# Side-chain replacements in an antibody Fv against a Bacillota DNA-binding protein

The target was a DNA-binding protein from Bacillota: MGYMTANQASKKWNISQRRVQILCSENRIKGTFKLGEAWAIPENAEKPEDNRKVKKQNENKSKRH

The starting Fv, with its heavy (H:) and light (L:) chains each numbered sequentially, was: VH: EVQLVQSGAEVKKPGASVKVSCKASGYTFTDYDIHWVRQAPGQGLEWIGYIDPDDGVTTYRRKFQGRVTMTADTSTSTVYMELSSLRSEDTAVYYCARGGPITPRGIYLDYWGQGTLVTVSS VL: DVQVTQSPSSLSASVGDRVTITCRSSQSPPSENAKNSVSWYLHKPGKAPQLLIYEASKRASGVPDRFSGSGSGTDFTLTISSLQPEDFATYYCQQAYNFILTFGQGTKVEIK

Modelled complex:
């Protein structure tokens, strides 16, 4: 299995490199590990779901009473 | 049998470019990265960078960023390294090498091409 | 980026001698990268480098058992238990750190 850097993942997923590093540190991307101080991210990893988006959808469902 | 076969020696003038080829056989070409390493006369081994042939993504050592371009042609199982704006200090033997799997323990280079001498002289 | 320093730079030895080469990385390992290791290569003039040891201690296919590697963290060693005439070569250690590969300066082993 191939691995990509946080910079490469950021370009693939169209999000900031800082955001990718946060996702890695929060264990939200399966199969990641450190190669030195850099994150190694599986090339086949899916972009994690945006927590703000999920939270907003759950709030909208709660308002349908 | 894994083999990496490189193109022949090159003589170039300063300011020119050189493109070295590395043809892989004996394994699934897109499953392994190809690295480039050089050795100038009287010097040690110097890593240049690597390419993932599956998607063409590259990683270069900073000192070569902007002068080196690596490409892969999956139809011929061949990787190319092009080095531009050549200087006399770029005179070296250039090797391609197959990278093993990336793990927390690192990256190792298990099979090497025969080397390509590039001479840069005025 | 990391620097990788080998010691000694060169040595002379006789056939049958035990030879030890050391490799030190300048990296400061955080706890989660304690697994980071080195590989060792043999290089003779006019020939391609040859992988000897990977992941600090694993012998590559076809490499004689007189070659062994050890170490962890920042300090690693290559040992040749009984030097043979074909072992005249320059030896390199190499670390991959942050996706950048760095070779040591090399150790030239000369047979008397």
């Amino acid at each position: 299995m191939g691995y990509m850097t946080a910079n490469q993942a950021s370009k693939k997923w169209n999000i900031s490199q800082r955001r990718v590093q946060i996702l890695c540190s929060e264990n939200r991307i399966k199969g990641t590990f450190k190669l030195g101080e850099a994150w190694a991210i599986p090339e086949n990893a899916e972009k994690p779901e945006d927590n703000r988006k999920v939270k907003k959808q759950n709030e909208n469902k709660s308002k349908r009473h | 049998e894994v083999q990496l076969v490189q193109s022949g020696a090159e003589v170039k003038k300063p300011g020119a470019s050189v493109k070295v080829s590395c043809k892989a056989s004996g394994y699934t070409f897109t499953d392994y990265d190809i690295h480039w390493v050089r050795q100038a006369p009287g010097q040690g081994l110097e890593w240049i960078g690597y390419i993932d042939p599956d998607d063409g993504v590259t990683t270069y050592r900073r000192k070569f960023q902007g002068r080196v371009t690596m490409t892969a042609d999956t139809s011929t199982s061949t990787v190319y390294m092009e080095l531009s704006s050549l200087r006399s200090e770029d005179t070296a033997v250039y090797y391609c090498a197959r990278g093993g799997p990336i793990t927390p323990r690192g990256i190792y280079l298990d099979y090497w091409g025969q080397g390509t001498l590039v001479t840069v002289s005025s | 980026d990391v620097q990788v320093t080998q010691s000694p730079s060169s040595l002379s030895a006789s056939v049958g001698d035990r030879v030890t080469i050391t490799c030190r990385s300048s990296q400061s390992p955080p706890s989660e990268n304690a697994k980071n290791s080195v590989s060792w290569y043999l290089h003779k003039p006019g020939k391609a480098p040859q992988l000897l040891i990977y992941e600090a201690s694993k012998r590559a296919s076809g490499v004689p058992d007189r070659f062994s590697g050890s170490g962890s963290g920042t300090d690693f060693t290559l040992t040749i238990s009984s030097l043979q005439p074909e072992d005249f070569a320059t030896y390199y250690c190499q670390q991959a750190y942050n996706f950048i590969l760095t070779f040591g300066q090399g150790t030239k082993v000369e047979i008397k």

All structures and effects on binding were predicted by computer, and none was measured.

1. H:Ile102→Tyr ranked far worse than the starting design, which remained the parent (the best design so far). In CDR-H3, the isoleucine had rested against target Tyr3 and Phe33. The variant could not be placed reliably on the target, so its contacts were unknown, but a larger ring with a polar hydroxyl may have fitted poorly beside these aromatic residues.

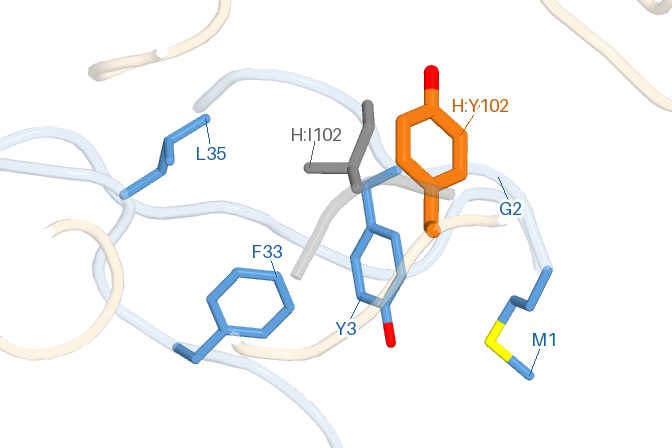
H:Ile102→Tyr is overlaid on the parent's pose near target Tyr3, Phe33 and Leu35, with the old side chain gray, the new one orange and the target residues blue. The close-ups each come from a single predicted structure, whose polar contacts are dashed; the discussion ignores those that don't recur across predictions.

2. L:Asn36→Ser was predicted to destabilize the complex and was dropped. This CDR-L1 asparagine had only grazed target Leu35 and Gly36, and the variant's binding mode was uncertain. A shorter side chain may have left a gap, although such marginal contacts explained little.

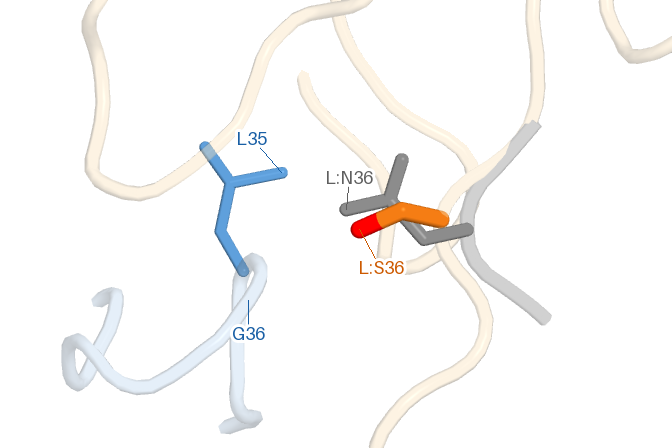
L:Asn36→Ser is shown beside target Leu35 and Gly36.

3. The pair H:Pro104→Asp/L:Asn98→Ser was predicted to be strongly deleterious. In the parent, the CDR-H3 proline lay against target Phe33. The CDR-L3 asparagine fitted against target Glu37 and Ala38 and hydrogen-bonded to their backbone, while its own backbone bonded to that of Leu35. No dependable pose emerged for the variant. A charge beside an aromatic ring, lost hydrogen bonds or both could have been responsible, and neither replacement was kept.

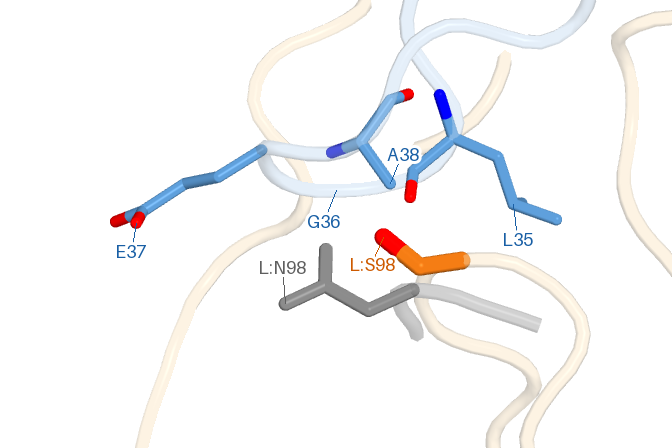
L:Asn98→Ser is superimposed on the parent's pose alongside target Leu35 to Ala38.

4. With L:Glu32→Arg/L:Asn33→Asp in CDR-L1, the design ranked far worse. The glutamate had formed a salt bridge with target Lys34, and the asparagine had touched Gly36 and hydrogen-bonded to its backbone. The new contacts could not be established. Arginine would be expected to repel lysine, and aspartate lacks asparagine's hydrogen-bond donor, but the two effects could not be separated.

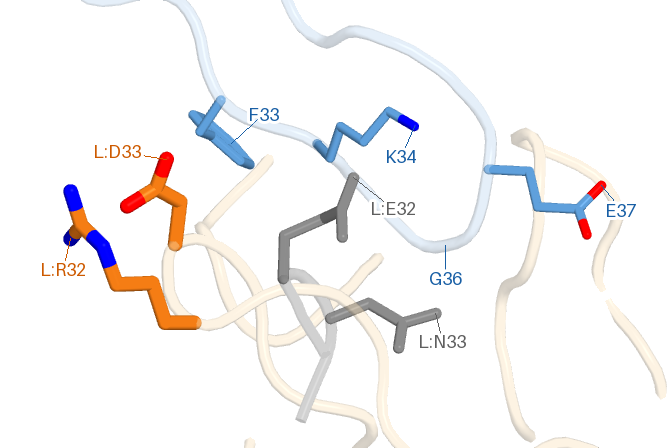
L:Glu32→Arg/L:Asn33→Asp appears with target Phe33, Lys34, Gly36 and Glu37.

5. L:Phe99→Thr was predicted to destabilize the complex severely. From CDR-L3, the phenylalanine had covered a largely nonpolar patch of target Thr5, Leu35, Ala38, Trp39 and Ala40. The variant had no trustworthy pose, but threonine was probably too small and polar to fill the ring's place.

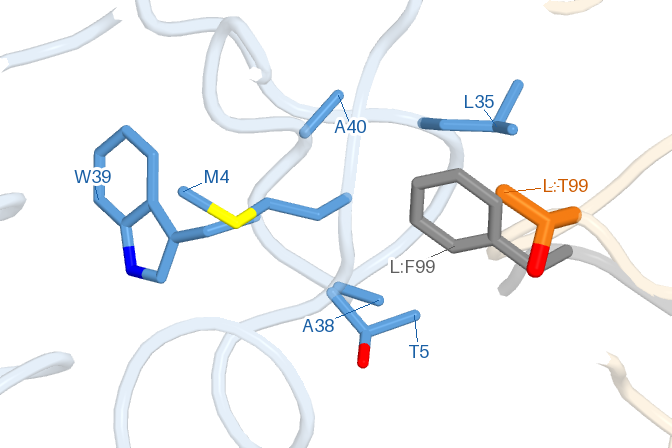
L:Phe99→Thr is laid onto the parent's pose among target Thr5, Leu35, Ala38, Trp39 and Ala40.

6. On its own, L:Asn98→Ser ranked far worse than the parent. Although the complex was again poorly defined, the shorter serine plausibly could not reproduce the amide's hydrogen bonds to the backbone of target Glu37 and Ala38. This replacement was enough to account for variant 3, leaving the effect of H:Pro104→Asp unknown.

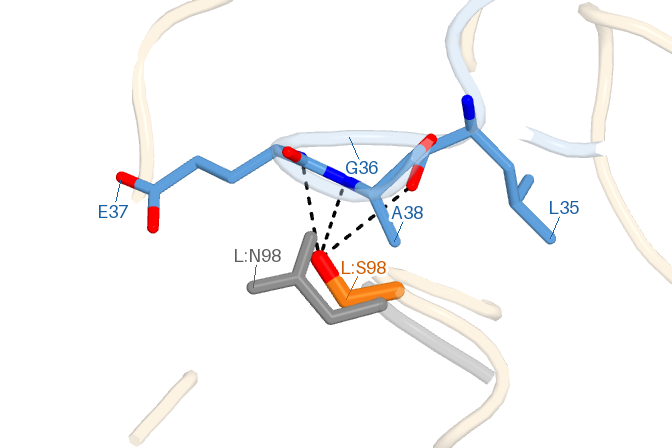
L:Asn98→Ser is drawn with target Leu35, Gly36, Glu37 and Ala38.

7. H:Ile102→Phe was predicted to be highly deleterious. The packing against target Tyr3 and Phe33 gave way to an uncertain pose. Since phenylalanine has no hydroxyl, the bulk or flat shape of the ring became a likelier explanation than polarity for both this result and variant 1.

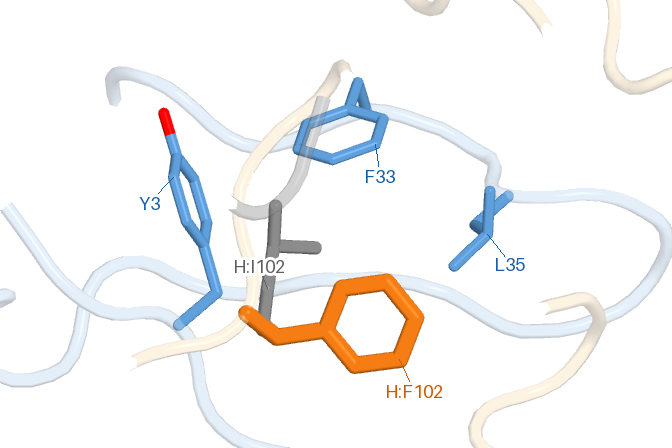
H:Ile102→Phe is shown near target Tyr3, Phe33 and Leu35.

8. The combination H:Asp52→Glu/L:Pro30→Arg ranked worse, so the starting design stayed the parent. The CDR-H2 aspartate had sat near the like charge of target Glu43, whereas the CDR-L1 proline had no consistent target contact. Glutamate preserved the negative charge, and removing proline may have loosened the loop, but without a reliable pose the cause remained open.

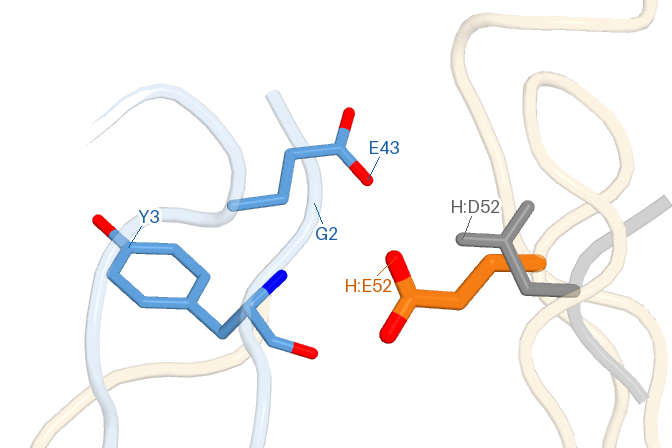
H:Asp52→Glu appears with target Gly2, Tyr3 and Glu43.

9. H:Asp33→Asn/L:Asn36→Ile was predicted to be beneficial, and this variant became the parent. Where L:Asn36 had only brushed target Leu35 and Gly36, isoleucine packed against them, and L:Pro30 also came to touch Gly36. The CDR-H1 residue had no steady target contact before or after. Better nonpolar packing was a plausible explanation, consistent with the loss seen for serine in variant 2. However, removing the heavy-chain charge could also have contributed, and neither replacement was tested alone.

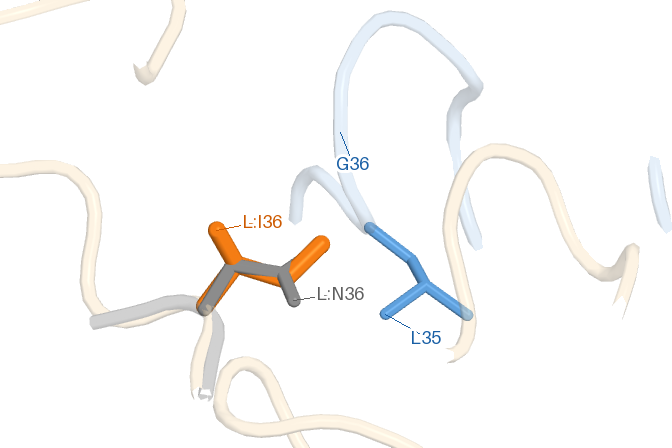
L:Asn36→Ile is shown beside target Leu35 and Gly36.

10. Against the new parent, H:Asp54→Leu/H:Gly106→Ala ranked far worse. The CDR-H2 aspartate had been close to target Glu43, and the CDR-H3 glycine had lightly touched Leu35. Removing a like charge might have been expected to help, and the variant gave no clear pose to explain the loss. Alanine may have crowded or reshaped its loop, or leucine may have been unsuited to a polar site.

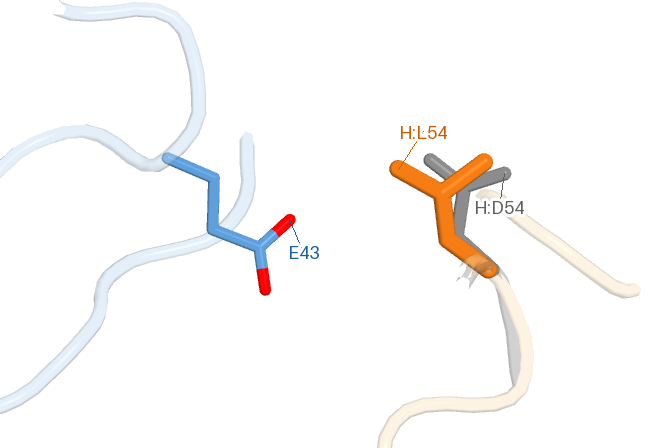
H:Asp54→Leu is overlaid on the parent's pose near target Glu43.

11. H:Ile102→Ala was predicted to destabilize the complex and was not retained. Alanine only skimmed target Tyr3, Phe33 and Leu35, in place of isoleucine's packing against the aromatic pair. Elsewhere, L:Pro30 lost contact with target Gly36, and L:Phe99 with Trp39. Together with the tyrosine and phenylalanine results, this suggested a site suited to a medium-sized aliphatic side chain.

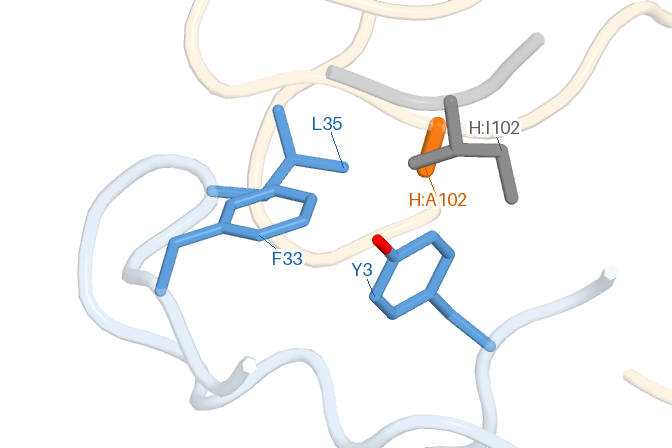
H:Ile102→Ala is drawn with target Tyr3, Phe33 and Leu35.

12. H:Val57→Arg, in CDR-H2, ranked better and was carried forward into the new parent. Valine had simply leaned on target Gln8. Arginine packed against Met4 and Gln8, hydrogen-bonded to Gln8 and the backbone of Tyr3, and formed a salt bridge with Glu43. Its long, positive side chain probably suited a region where H:Asp52, H:Asp54 and H:Asp55 all lay near that glutamate. The L:Glu32 salt bridge to target Lys34 and the L:Asn33 hydrogen bond to Gly36, both seen in the starting design, were also regained, while L:Pro30 lost its contact with Gly36.

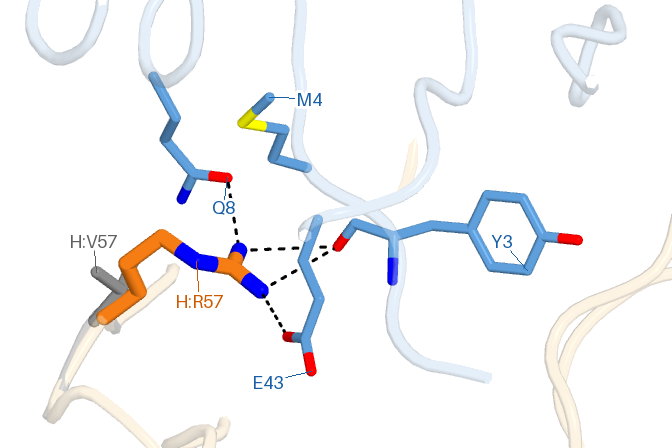
H:Val57→Arg is shown among target Tyr3, Met4, Gln8 and Glu43.

13. L:Tyr97→Phe was predicted to be neutral, and the parent kept its tyrosine. Either ring at this CDR-L3 position lay against target Gly36 and Glu37, suggesting that the hydroxyl added little. The hydrogen bond from L:Asn33 to the Gly36 backbone disappeared without an evident cost.

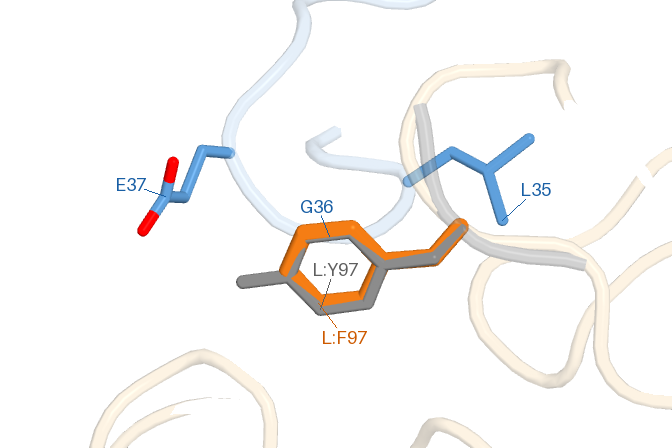
L:Tyr97→Phe appears beside target Leu35, Gly36 and Glu37.

14. For H:Thr59→Leu/L:Asn98→Met, the prediction was a large destabilization. In CDR-H2, threonine's hydrogen bond to target Gln8 was exchanged for glancing contacts with Thr5 and Gln8. Methionine kept the main-chain bond to target Leu35 and the packing against Glu37 and Ala38, but not the hydrogen bonds to their backbone. L:Glu32 lost its salt bridge, and L:Phe99 traded target Ala38 and Trp39 for Tyr3. Both replacements removed hydrogen bonds, so either could have contributed.

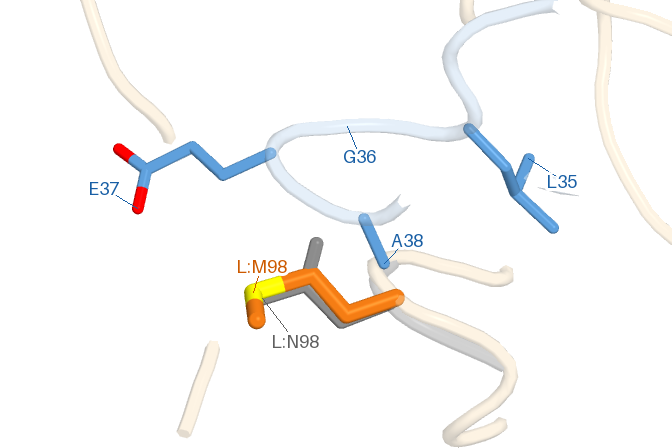
L:Asn98→Met is drawn alongside target Leu35 to Ala38.

15. L:Asn98→Thr ranked far worse than the parent. Like methionine, threonine preserved the packing and the main-chain bond to target Leu35 but made no hydrogen bonds to the backbone of Glu37 and Ala38. The L:Glu32 salt bridge and L:Asn33 hydrogen bond were lost too, and L:Phe99 touched target Tyr3 instead of Trp39. As with serine, a hydroxyl apparently could not match the reach and geometry of the amide.

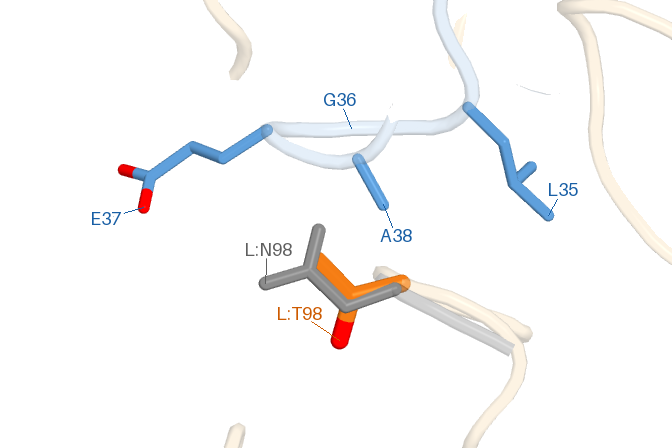
L:Asn98→Thr is shown with target Leu35, Gly36, Glu37 and Ala38.

16. L:Phe99→Met was predicted to be strongly deleterious, leaving the parent unchanged. Of the target patch that phenylalanine had covered, methionine retained only Ala40, and the CDR-L1 salt bridge to Lys34 and hydrogen bond to Gly36 also vanished. Taken with the threonine result, this implied that the site needed a broad ring as well as nonpolar character.

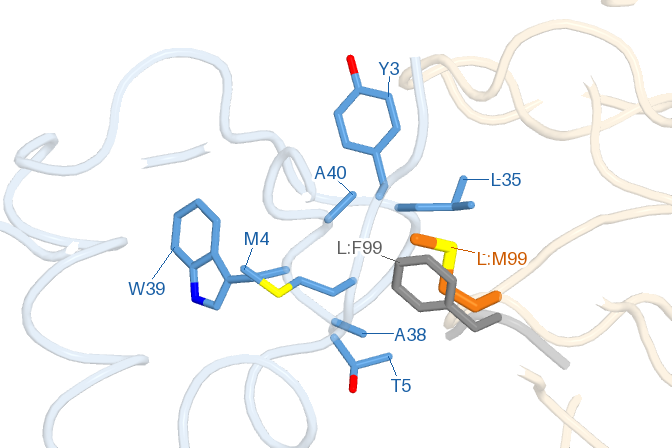
L:Phe99→Met appears among target Thr5, Leu35, Ala38, Trp39 and Ala40.

The best design overall was variant 12, which carried H:Asp33→Asn/H:Val57→Arg/L:Asn36→Ile. It ranked far better than the starting design, and its interface was predicted with confidence.

Its sequence was: VH: EVQLVQSGAEVKKPGASVKVSCKASGYTFTDYNIHWVRQAPGQGLEWIGYIDPDDGRTTYRRKFQGRVTMTADTSTSTVYMELSSLRSEDTAVYYCARGGPITPRGIYLDYWGQGTLVTVSS VL: DVQVTQSPSSLSASVGDRVTITCRSSQSPPSENAKISVSWYLHKPGKAPQLLIYEASKRASGVPDRFSGSGSGTDFTLTISSLQPEDFATYYCQQAYNFILTFGQGTKVEIK

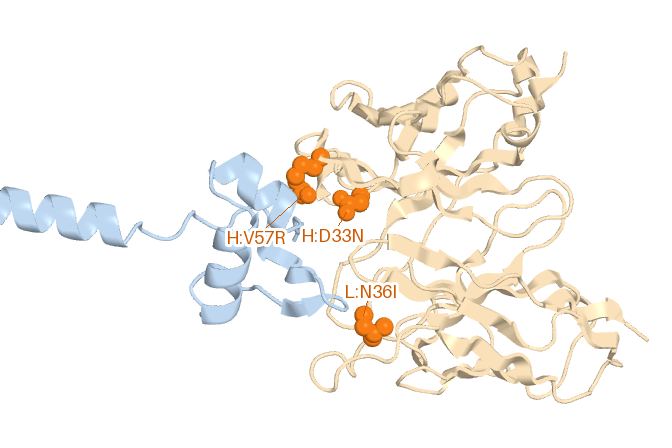
The whole final complex is shown with the target pale blue, the binder pale orange and the side chains that differ from the start as orange spheres.

The predictions favored a binder that gripped the target's strand and loop segment from Phe33 to Ala40 through close packing and hydrogen bonds to its backbone. The clearest preferences were an amide at L:Asn98 for the backbone of Glu37 and Ala38, an aromatic ring at L:Phe99 for the patch around Leu35 and Trp39, and a medium-sized aliphatic side chain at H:Ile102 for Tyr3 and Phe33.

Around this core, they favored a long, positive hydrogen-bond donor at H:Arg57, reaching target Gln8 and Glu43. Nonpolar packing by L:Ile36 against target Leu35 also appeared useful, though it was introduced only together with H:Asn33. Tyrosine and phenylalanine served about equally at L:97.

The predictions argued against aromatic rings or alanine at H:102, serine or threonine at L:98, threonine or methionine at L:99, and serine at L:36. On the weaker evidence of paired replacements, they also favored avoiding methionine at L:98 and preserving the polar contacts of L:Glu32, L:Asn33 and H:Thr59 with target Lys34, Gly36 and Gln8, respectively.